# Antibody recognition of a MarR-type HTH protein

The target is an HTH marR-type domain-containing protein from Bacillales.

Target sequence: MFSDQFAKLWLSMQSDYQAYMERELAPDLTEVQLYTLELILSMVKAKPSDLIAHLEISPAAISTLVDRMEKNELLIRERDEHDRRIVWLQVTEKGRNAYELGIEIRRRYFASRLDALSEHNQKLLCYLMGKIAPDSQLADPPRRVN

Starting antibody Fv, numbered sequentially along each chain: VH: QVQLQQSGPGLVKPSGTLSLTCAVSGASISRIYSWSWVRQSPGRGLEWIGGIYSFPKPNYSPSLKSRVTMSVDQPKNQFSLHLTSVTAADTAVYYCARLSAPKVYWGQGTLVTVSS VL: DIQLTQSPSSLSVSVGDRVTITCRASQAIKLFLAWYQQKPGKAPKLLLYAVSTLQSGVPSRFSGSGSGTDFTLTISSLQPEDFATYYCQHFYDKYFFGGGTKVEIK

The predicted pose of the binder on its target:
């Protein structure tokens, strides 16, 4: 059955990708930290509560994640000028450079996998994946956080 | 696109203050990028001086930290460098830059000479 | 602080030559290494990012390699427009440049 075959290939590739990213991001980043930086950088302004909605984890888990990232100087907390109860998240120079390199590492993984295909077949593959992927509201849900 | 246009005096007296401004067009000065100053002296090559707006406080080169300040004029979309207590060793071509690889942009360069 | 030592400091070469420039970091820097080209009177131009990623519009005769502390920029067949000074750069929390390598006509 094609559904069984596809599931086996998908899970194999997912496992390989996770092992690759874990190895190549260490020790500067974890994959959840890379995703967190991506979220913060995609927002005009981000606060910890904004991460809860996207990561779908507890406020305590977000607090722990942000504390760890701030300790490693990937981001800092900055109090709002008007309402000091609001704390904004700012990505540091180190955080942004680590993020950009993490995105390049991810790109290299997929480029190496697609390199076996002609340009035509790469376009066809992306087209076909697009037809079966959930819409943007359901696609790319937050990855589980450890 | 993004263009960086420098301005400021090319001659500074010893013990004075070197001041340069970089006007940015094609993009707003954003806190997600490093807005930097780099200098180049004959025979010593390129030296990063510092950057601003990749975090709340400026990030300065350790060797120049005590003499450097940087600022942003958000309404004018400009950022500036101030280097105090200059000597002949500070004579160089000064560049402003957005050094956020892979998307890197440079100003045109300004030769600043420290001389009586 | 991270120190980047480039060698050689200058090269005298001919069009068509294979050119190799090395950059040694004072400590391991992973993929946080870039290469710039600079021509007289011009600002530096980014050639390579993350050790080996070629920038858009940069010819494929340029390549980069290395890991840990030792990095190499290679020009497979030098062209007339490649006579310039080349800098390696480390980029992480701060920015550091190598001393440069001047590539000039023999």
């Amino acid at each position: 059955m094609f559904s069984d075959q596809f599931a086996k290939l998908w899970l194999s590739m997912q496992s390989d990708y996770q092992a690759y990213m874990e190895r190549e991001l260490a020790p500067d980043l974890t994959e959840v930290q890379l995703y967190t930086l991506e979220l913060i950088l995609s927002m005009v302004k981000a606060k910890p509560s904004d991460l809860i909605a996207h990561l779908e984890i507890s406020p305590a888990a977000i607090s722990t994640l942000v504390d760890r990232m701030e300790k490693n100087e990937l981001l800092i907390r900055e109090r709002d000028e008007h309402d000091r109860r609001i704390v904004w998240l700012q990505v540091t120079e180190k955080g942004r450079n680590a993020y950009e390199l993490g995105i390049e590492i991810r790109r290299r993984y997929f480029a190496s996998r697609l390199d076996a295909l002609s340009e035509h077949n790469q376009k066809l593959l992306c087209y076909l994946m697009g037809k079966i992927a959930p819409d943007s509201q359901l696609a790319d849900p937050p990855r589980r956080v450890n | 696109q993004v263009q960086l246009q420098q301005s400021g005096p090319g001659l500074v007296k010893p013990s004075g203050t070197l001041s340069l401004t970089c006007a940015v067009s094609g993009a707003s000065i954003s806190r997600i990028y490093s807005w930097s100053w780099v200098r180049q002296s004959p025979g010593r090559g390129l030296e990063w001086i510092g950057g601003i707006y990749s975090f709340p406080k400026p990030n300065y080169s350790p060797s120049l930290k005590s003499r450097v300040t940087m600022s942003v004029d958000q309404p004018k979309n400009q950022f500036s460098l101030h280097l105090t207590s200059v000597t002949a060793a500070d004579t160089a071509v000064y560049y402003c830059a957005r050094l956020s690889a892979p998307k890197v942009y440079w100003g045109q360069g300004t030769l600043v000479t420290v001389s009586s | 602080d991270i120190q980047l030592t480039q060698s050689p400091s200058s090269l005298s070469v001919s069009v068509g030559d294979r050119v190799t420039i090395t950059c040694r970091a004072s400590q391991a820097i992973k993929l946080f290494l870039a290469w710039y080209q600079q021509k007289p009177g011009k600002a530096p131009k980014l050639l390579l990012y993350a050790v080996s990623t070629l920038q858009s519009g940069v010819p494929s005769r340029f390549s980069g390699s290395g890991s840990g502390t030792d990095f190499t920029l290679t020009i497979s067949s030098l062209q007339p427009e490649d006579f310039a000074t080349y800098y390696c750069q480390h980029f992480y929390d701060k920015y550091f440049f190598g001393g440069g390598t001047k590539v000039e006509i023999k």

All structures and outcomes described here are computed predictions, not laboratory measurements.

1. The first design carries heavy-chain P56I/light-chain Y92I. Pro56 rests against target Ile76, while Tyr92 hydrogen-bonds to target Asp28 and leans on Lys94. Predicted binding is weaker, and the start remains the running best. The isoleucines preserve the packing, but the bond to Asp28 disappears, as does that residue's salt bridge with light-chain Lys30. These polar losses may matter, though neither mutation can be blamed alone.

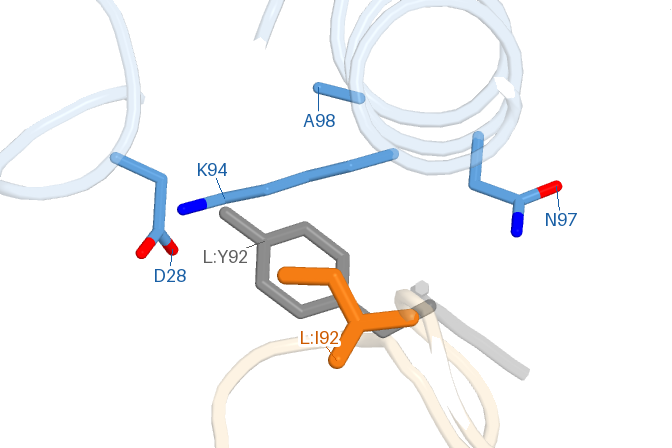
Light-chain Y92I near target Asp28, Lys94 and Asn97, with the old side chain gray, the new one orange and target residues blue. The close-ups each come from a single predicted structure, whose polar contacts are dashed; the text counts only contacts that most of the models share.

2. Heavy-chain P56K/light-chain D93G replaces the proline on target Ile76 and an aspartate that grazes target Glu93 and Lys94. The modelled interface deteriorates. Lys56 finds no stable partner, the antibody shifts, and heavy-chain Ser34 and Ser54 lose their hydrogen bonds to Glu93. A charge probably suits the nonpolar Ile76 poorly, and glycine may also loosen its loop.

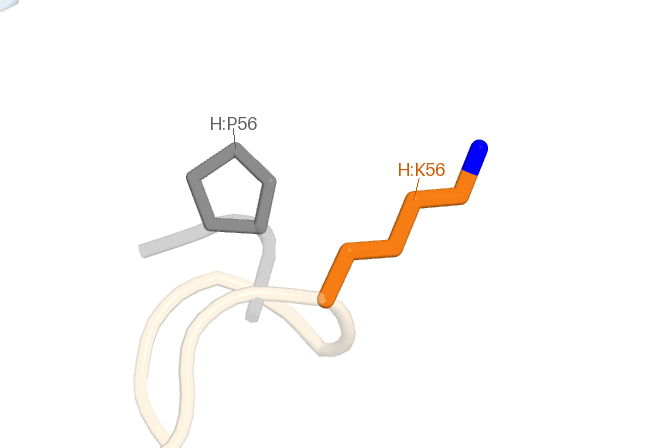
Heavy-chain P56K, with the earlier antibody superimposed on the new pose.

3. Heavy-chain Y33Q changes a tyrosine in only marginal contact with target Arg96. Predicted affinity falls. The glutamine merely brushes target Glu93, and a shift in pose brings heavy-chain Arg98 close to the like-charged Arg96. The aromatic ring may help position its loop despite touching little itself.

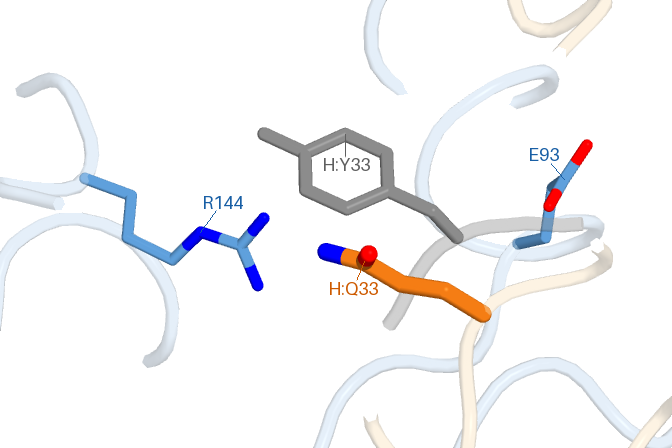
Heavy-chain Y33Q with target Glu93 and Arg144, the earlier antibody superimposed on the new pose.

4. Light-chain F32Y adds a hydroxyl to a ring nestled among target Asp28, Asn97, Ala98 and Leu101. Predicted binding is stronger, and this design becomes the running best. Tyr32 retains most of the packing and hydrogen-bonds to Asp28, taking over from light-chain Tyr92. Tyrosine likely suits the site because it serves both the nonpolar surface and the carboxylate beside it.

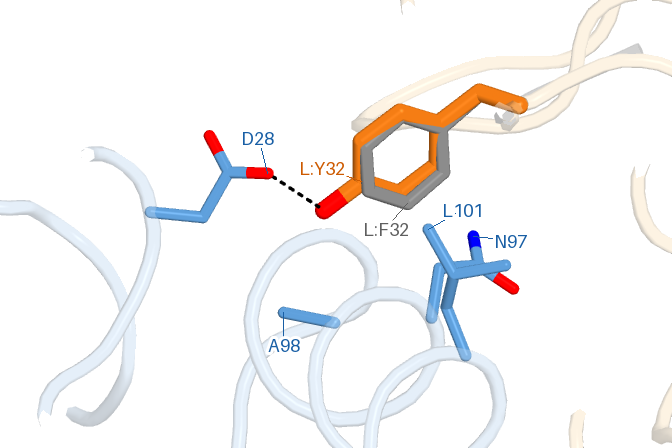
Light-chain F32Y among target Asp28, Asn97, Ala98 and Leu101.

5. With light-chain F32Y in place, heavy-chain F55I replaces a ring lying against target Ile76 and Gln90. Predicted affinity is essentially unchanged, and the mutation is not kept. Isoleucine covers the same residues and also reaches target Thr92, suggesting that hydrophobic bulk is enough here without aromaticity.

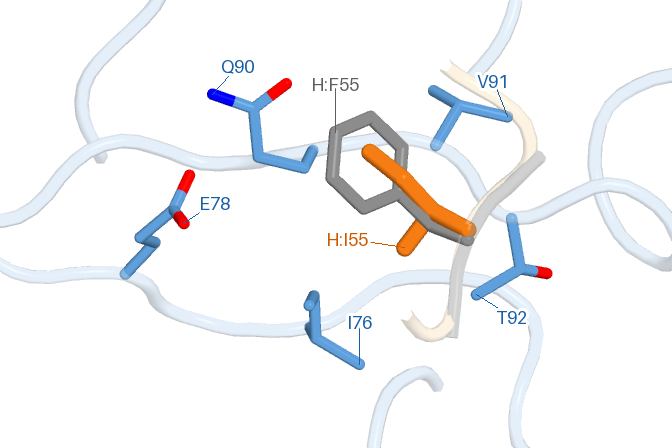
Heavy-chain F55I beside target Ile76, Gln90 and Thr92.

6. Light-chain D93H/Y95S alters an aspartate now resting on target Lys94 and a tyrosine that lies against target Glu93 and hydrogen-bonds to both Glu93 and Asn97. Predicted binding is far weaker than for the running best. The antibody cannot be placed reliably, so its new contacts are unknown. Serine is probably too short to replace the tyrosine's interactions, but losing the aspartate may also contribute.

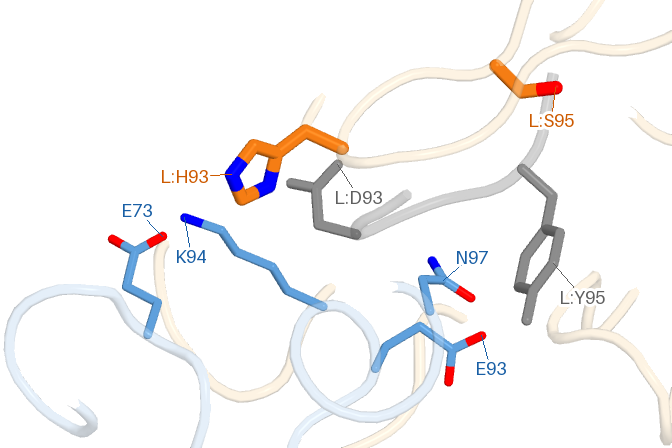
Light-chain D93H/Y95S with target Glu93, Lys94 and Asn97.

7. The next design combines heavy-chain A101R/light-chain K30H. Ala101 scarcely reaches target Glu100, whereas Lys30 forms a salt bridge with target Asp28, bonds to the Ala26 backbone and contacts Pro27. Predicted affinity rises, and both mutations join F32Y in the running best. Arg101 lies along Glu100, forms a salt bridge with target Glu104, and uses its backbone to bond to target Glu100 and Arg144. Heavy-chain Arg31 also pairs with target Glu78, and heavy-chain Ile32 and Tyr33 engage Arg144. Since His30 makes only glancing contacts, the arginine's fit to the acidic helix face is the likelier cause, although neither mutation is tested alone.

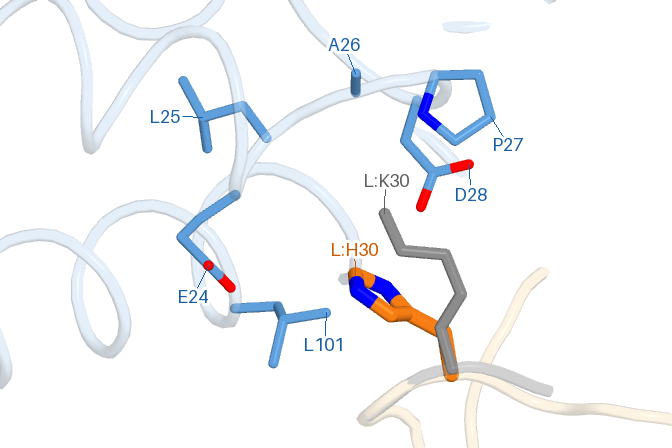
Light-chain K30H near target Glu24, Ala26, Pro27 and Asp28.

8. Light-chain D93I puts a hydrophobic side chain where aspartate skims target Glu93 and Lys94. The modelled interface deteriorates sharply. Ile93 settles against Lys94, but heavy-chain Ile32 and Tyr33 lose contacts with target Arg144, and heavy-chain Arg101 approaches the positive target Arg107. Together with the glycine and histidine designs, this suggests that the aspartate supports loop shape or charge balance. Its direct contacts do not explain so large a loss.

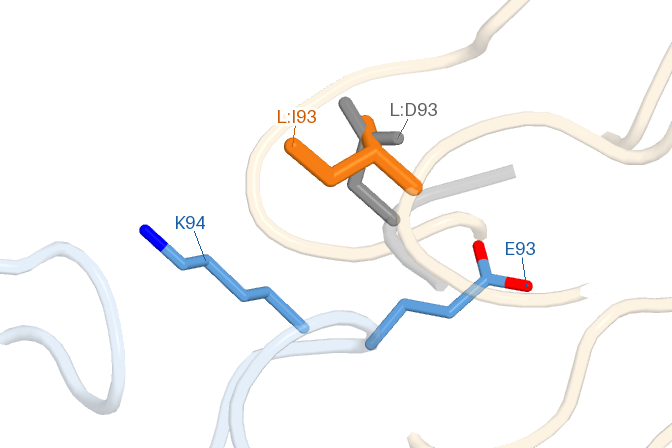
Light-chain D93I beside target Glu93 and Lys94.

9. Light-chain Y49W/F91T changes two aromatic residues. Framework Tyr49 spans target Glu100, Leu101 and Glu104 and bonds to the Leu101 backbone, while Phe91 sits against target Asn97. Predicted binding is weaker. Trp49 loses both the packing and the bond at Leu101, and Thr91 trades packing on Asn97 for a hydrogen bond from its own backbone. The original rings probably fit this helix more closely, though their effects cannot be separated.

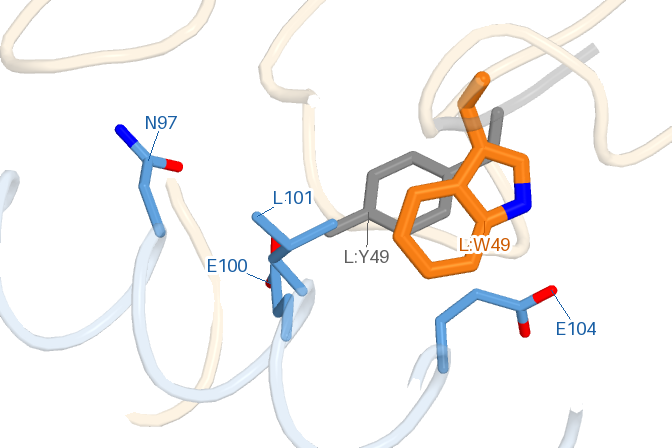
Light-chain Y49W with target Glu100, Leu101 and Glu104.

10. Heavy-chain I32Y/R98Y introduces two tyrosines. Ile32 packs against target Leu41 and Arg144 and bonds through its backbone to Arg96 and Arg144, while Arg98 bonds to the backbone of target Asn146. Predicted affinity falls steeply. Neither tyrosine holds a lasting contact, and the salt bridge to target Glu78 is lost. A ring may be too bulky at position 32, although removing Arg98 could also be responsible.

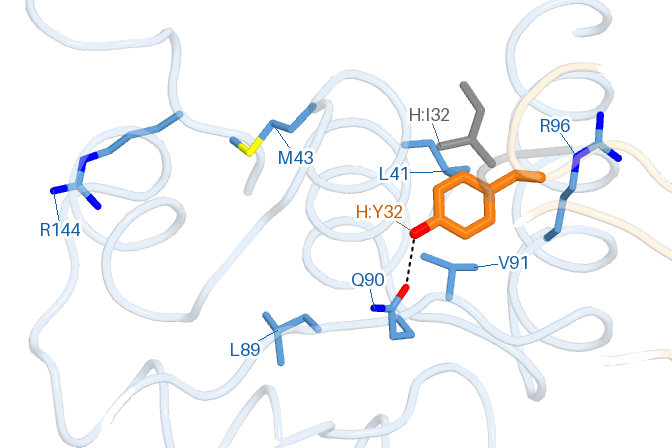
Heavy-chain I32Y near target Leu41, Arg96 and Arg144.

11. Heavy-chain S34T adds a methyl group to a serine hydrogen-bonded to target Glu93. The result is weaker predicted binding. Threonine keeps the bond and adds packing, but its neighbours rearrange: heavy-chain Tyr33 gains contacts with target Arg96 and Val145, while heavy-chain Arg31 and Ile32 lose bonds to target Glu78, Arg96 and Arg144. The branched side chain may nudge the loop out of a better arrangement.

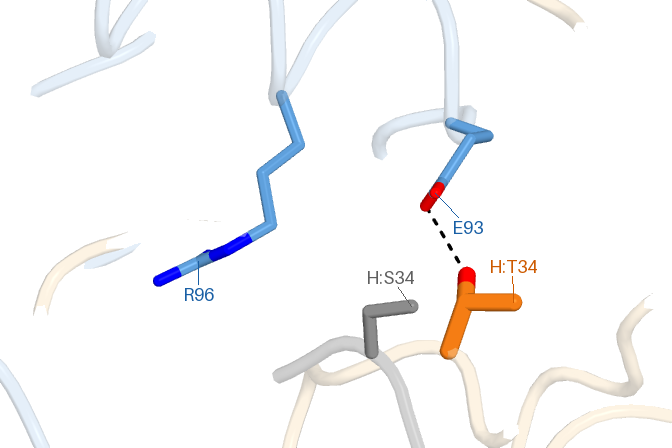
Heavy-chain S34T beside target Glu93 and Arg96.

12. Light-chain T53R replaces a threonine that hydrogen-bonds to both target Glu104 and Arg108. Predicted binding is much weaker, and no trustworthy pose emerges. A compact hydroxyl can donate to the glutamate and accept from the arginine, whereas a long cation would likely crowd the site and repel Arg108.

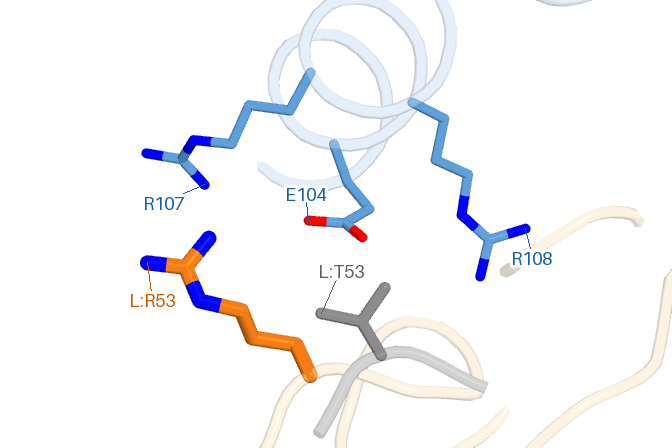
Light-chain T53R with target Glu104, Arg107 and Arg108.

13. Light-chain L31Q substitutes an amide for the leucine covering target Leu101 and Ile105. The modelled interface deteriorates. Gln31 forms hydrogen bonds to target Glu24 and Arg108 but leaves Ile105, and heavy-chain bonds to target Glu78, Glu93 and Arg144 are lost. The new bonds, which must compete with water, probably fail to repay the lost nonpolar packing.

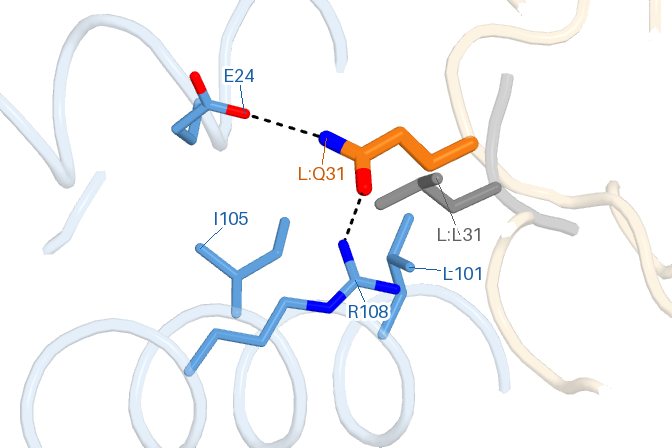
Light-chain L31Q among target Glu24, Leu101, Ile105 and Arg108.

14. Heavy-chain I32Y/light-chain Y32I alters the isoleucine on target Leu41 and Arg144, and the tyrosine that bonds to target Asp28 and covers Asn97, Ala98 and Leu101. Predicted affinity falls greatly, leaving the antibody's placement uncertain. Isoleucine cannot supply the hydroxyl for Asp28, and both designs containing heavy-chain I32Y fare badly, so either mutation or both may be at fault.

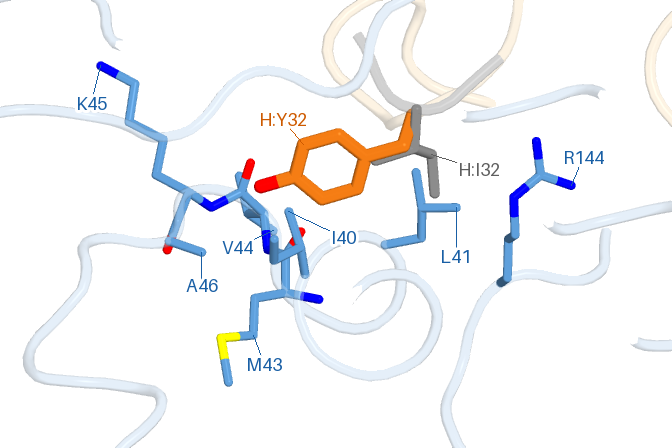
Heavy-chain I32Y, superimposed on the earlier design's pose, near target Ile40, Leu41 and Arg144.

15. Light-chain Y95W enlarges the ring whose hydroxyl bonds to target Glu93 and Asn97. Predicted binding is far weaker, with no dependable pose from which to read contacts. Alongside the earlier serine design, this suggests that the site needs tyrosine's particular combination of ring shape and distal hydroxyl.

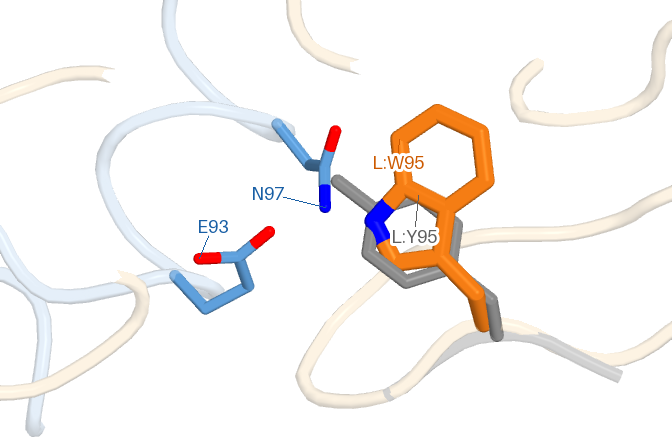
Light-chain Y95W, superimposed on the earlier design's pose, beside target Glu93 and Asn97.

Design 7 is the best overall. It carries heavy-chain A101R and light-chain K30H/F32Y, and its predicted binding is far stronger than that of the start, with a confidently modelled interface.

Final sequence: VH: QVQLQQSGPGLVKPSGTLSLTCAVSGASISRIYSWSWVRQSPGRGLEWIGGIYSFPKPNYSPSLKSRVTMSVDQPKNQFSLHLTSVTAADTAVYYCARLSRPKVYWGQGTLVTVSS VL: DIQLTQSPSSLSVSVGDRVTITCRASQAIHLYLAWYQQKPGKAPKLLLYAVSTLQSGVPSRFSGSGSGTDFTLTISSLQPEDFATYYCQHFYDKYFFGGGTKVEIK

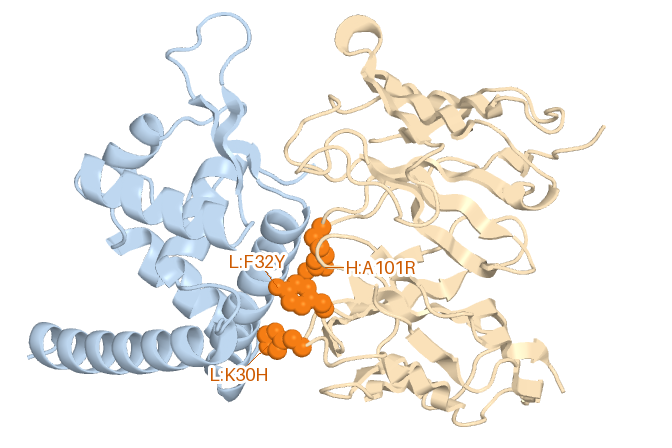
The final complex, with the target pale blue, the antibody pale orange and side chains that differ from the start as orange spheres.

The predictions favor a binder that follows the target's helix from Glu93 to Arg108 with closely fitted hydroxyl groups: heavy-chain Ser34 and Ser54 at Glu93, light-chain Tyr95 between Glu93 and Asn97, and light-chain Thr53 between Glu104 and Arg108. Around target Leu101 they favor nonpolar cover from light-chain Leu31, Tyr49 and Tyr32, the last also bonding to target Asp28. Heavy-chain Arg101 appears to suit target Glu100 and Glu104, while heavy-chain Arg31, Ile32 and Tyr33 extend the interface to target Glu78, Leu41 and Arg144. Heavy-chain position 55 accepts either phenylalanine or isoleucine.

The predictions disfavor enlarging heavy-chain Ser34 or light-chain Thr53 and Tyr95, making light-chain Leu31 polar and, less certainly, putting tyrosine at heavy-chain position 32. They also favor keeping heavy-chain Tyr33 and light-chain Asp93, whose modest direct contacts appear to understate their importance.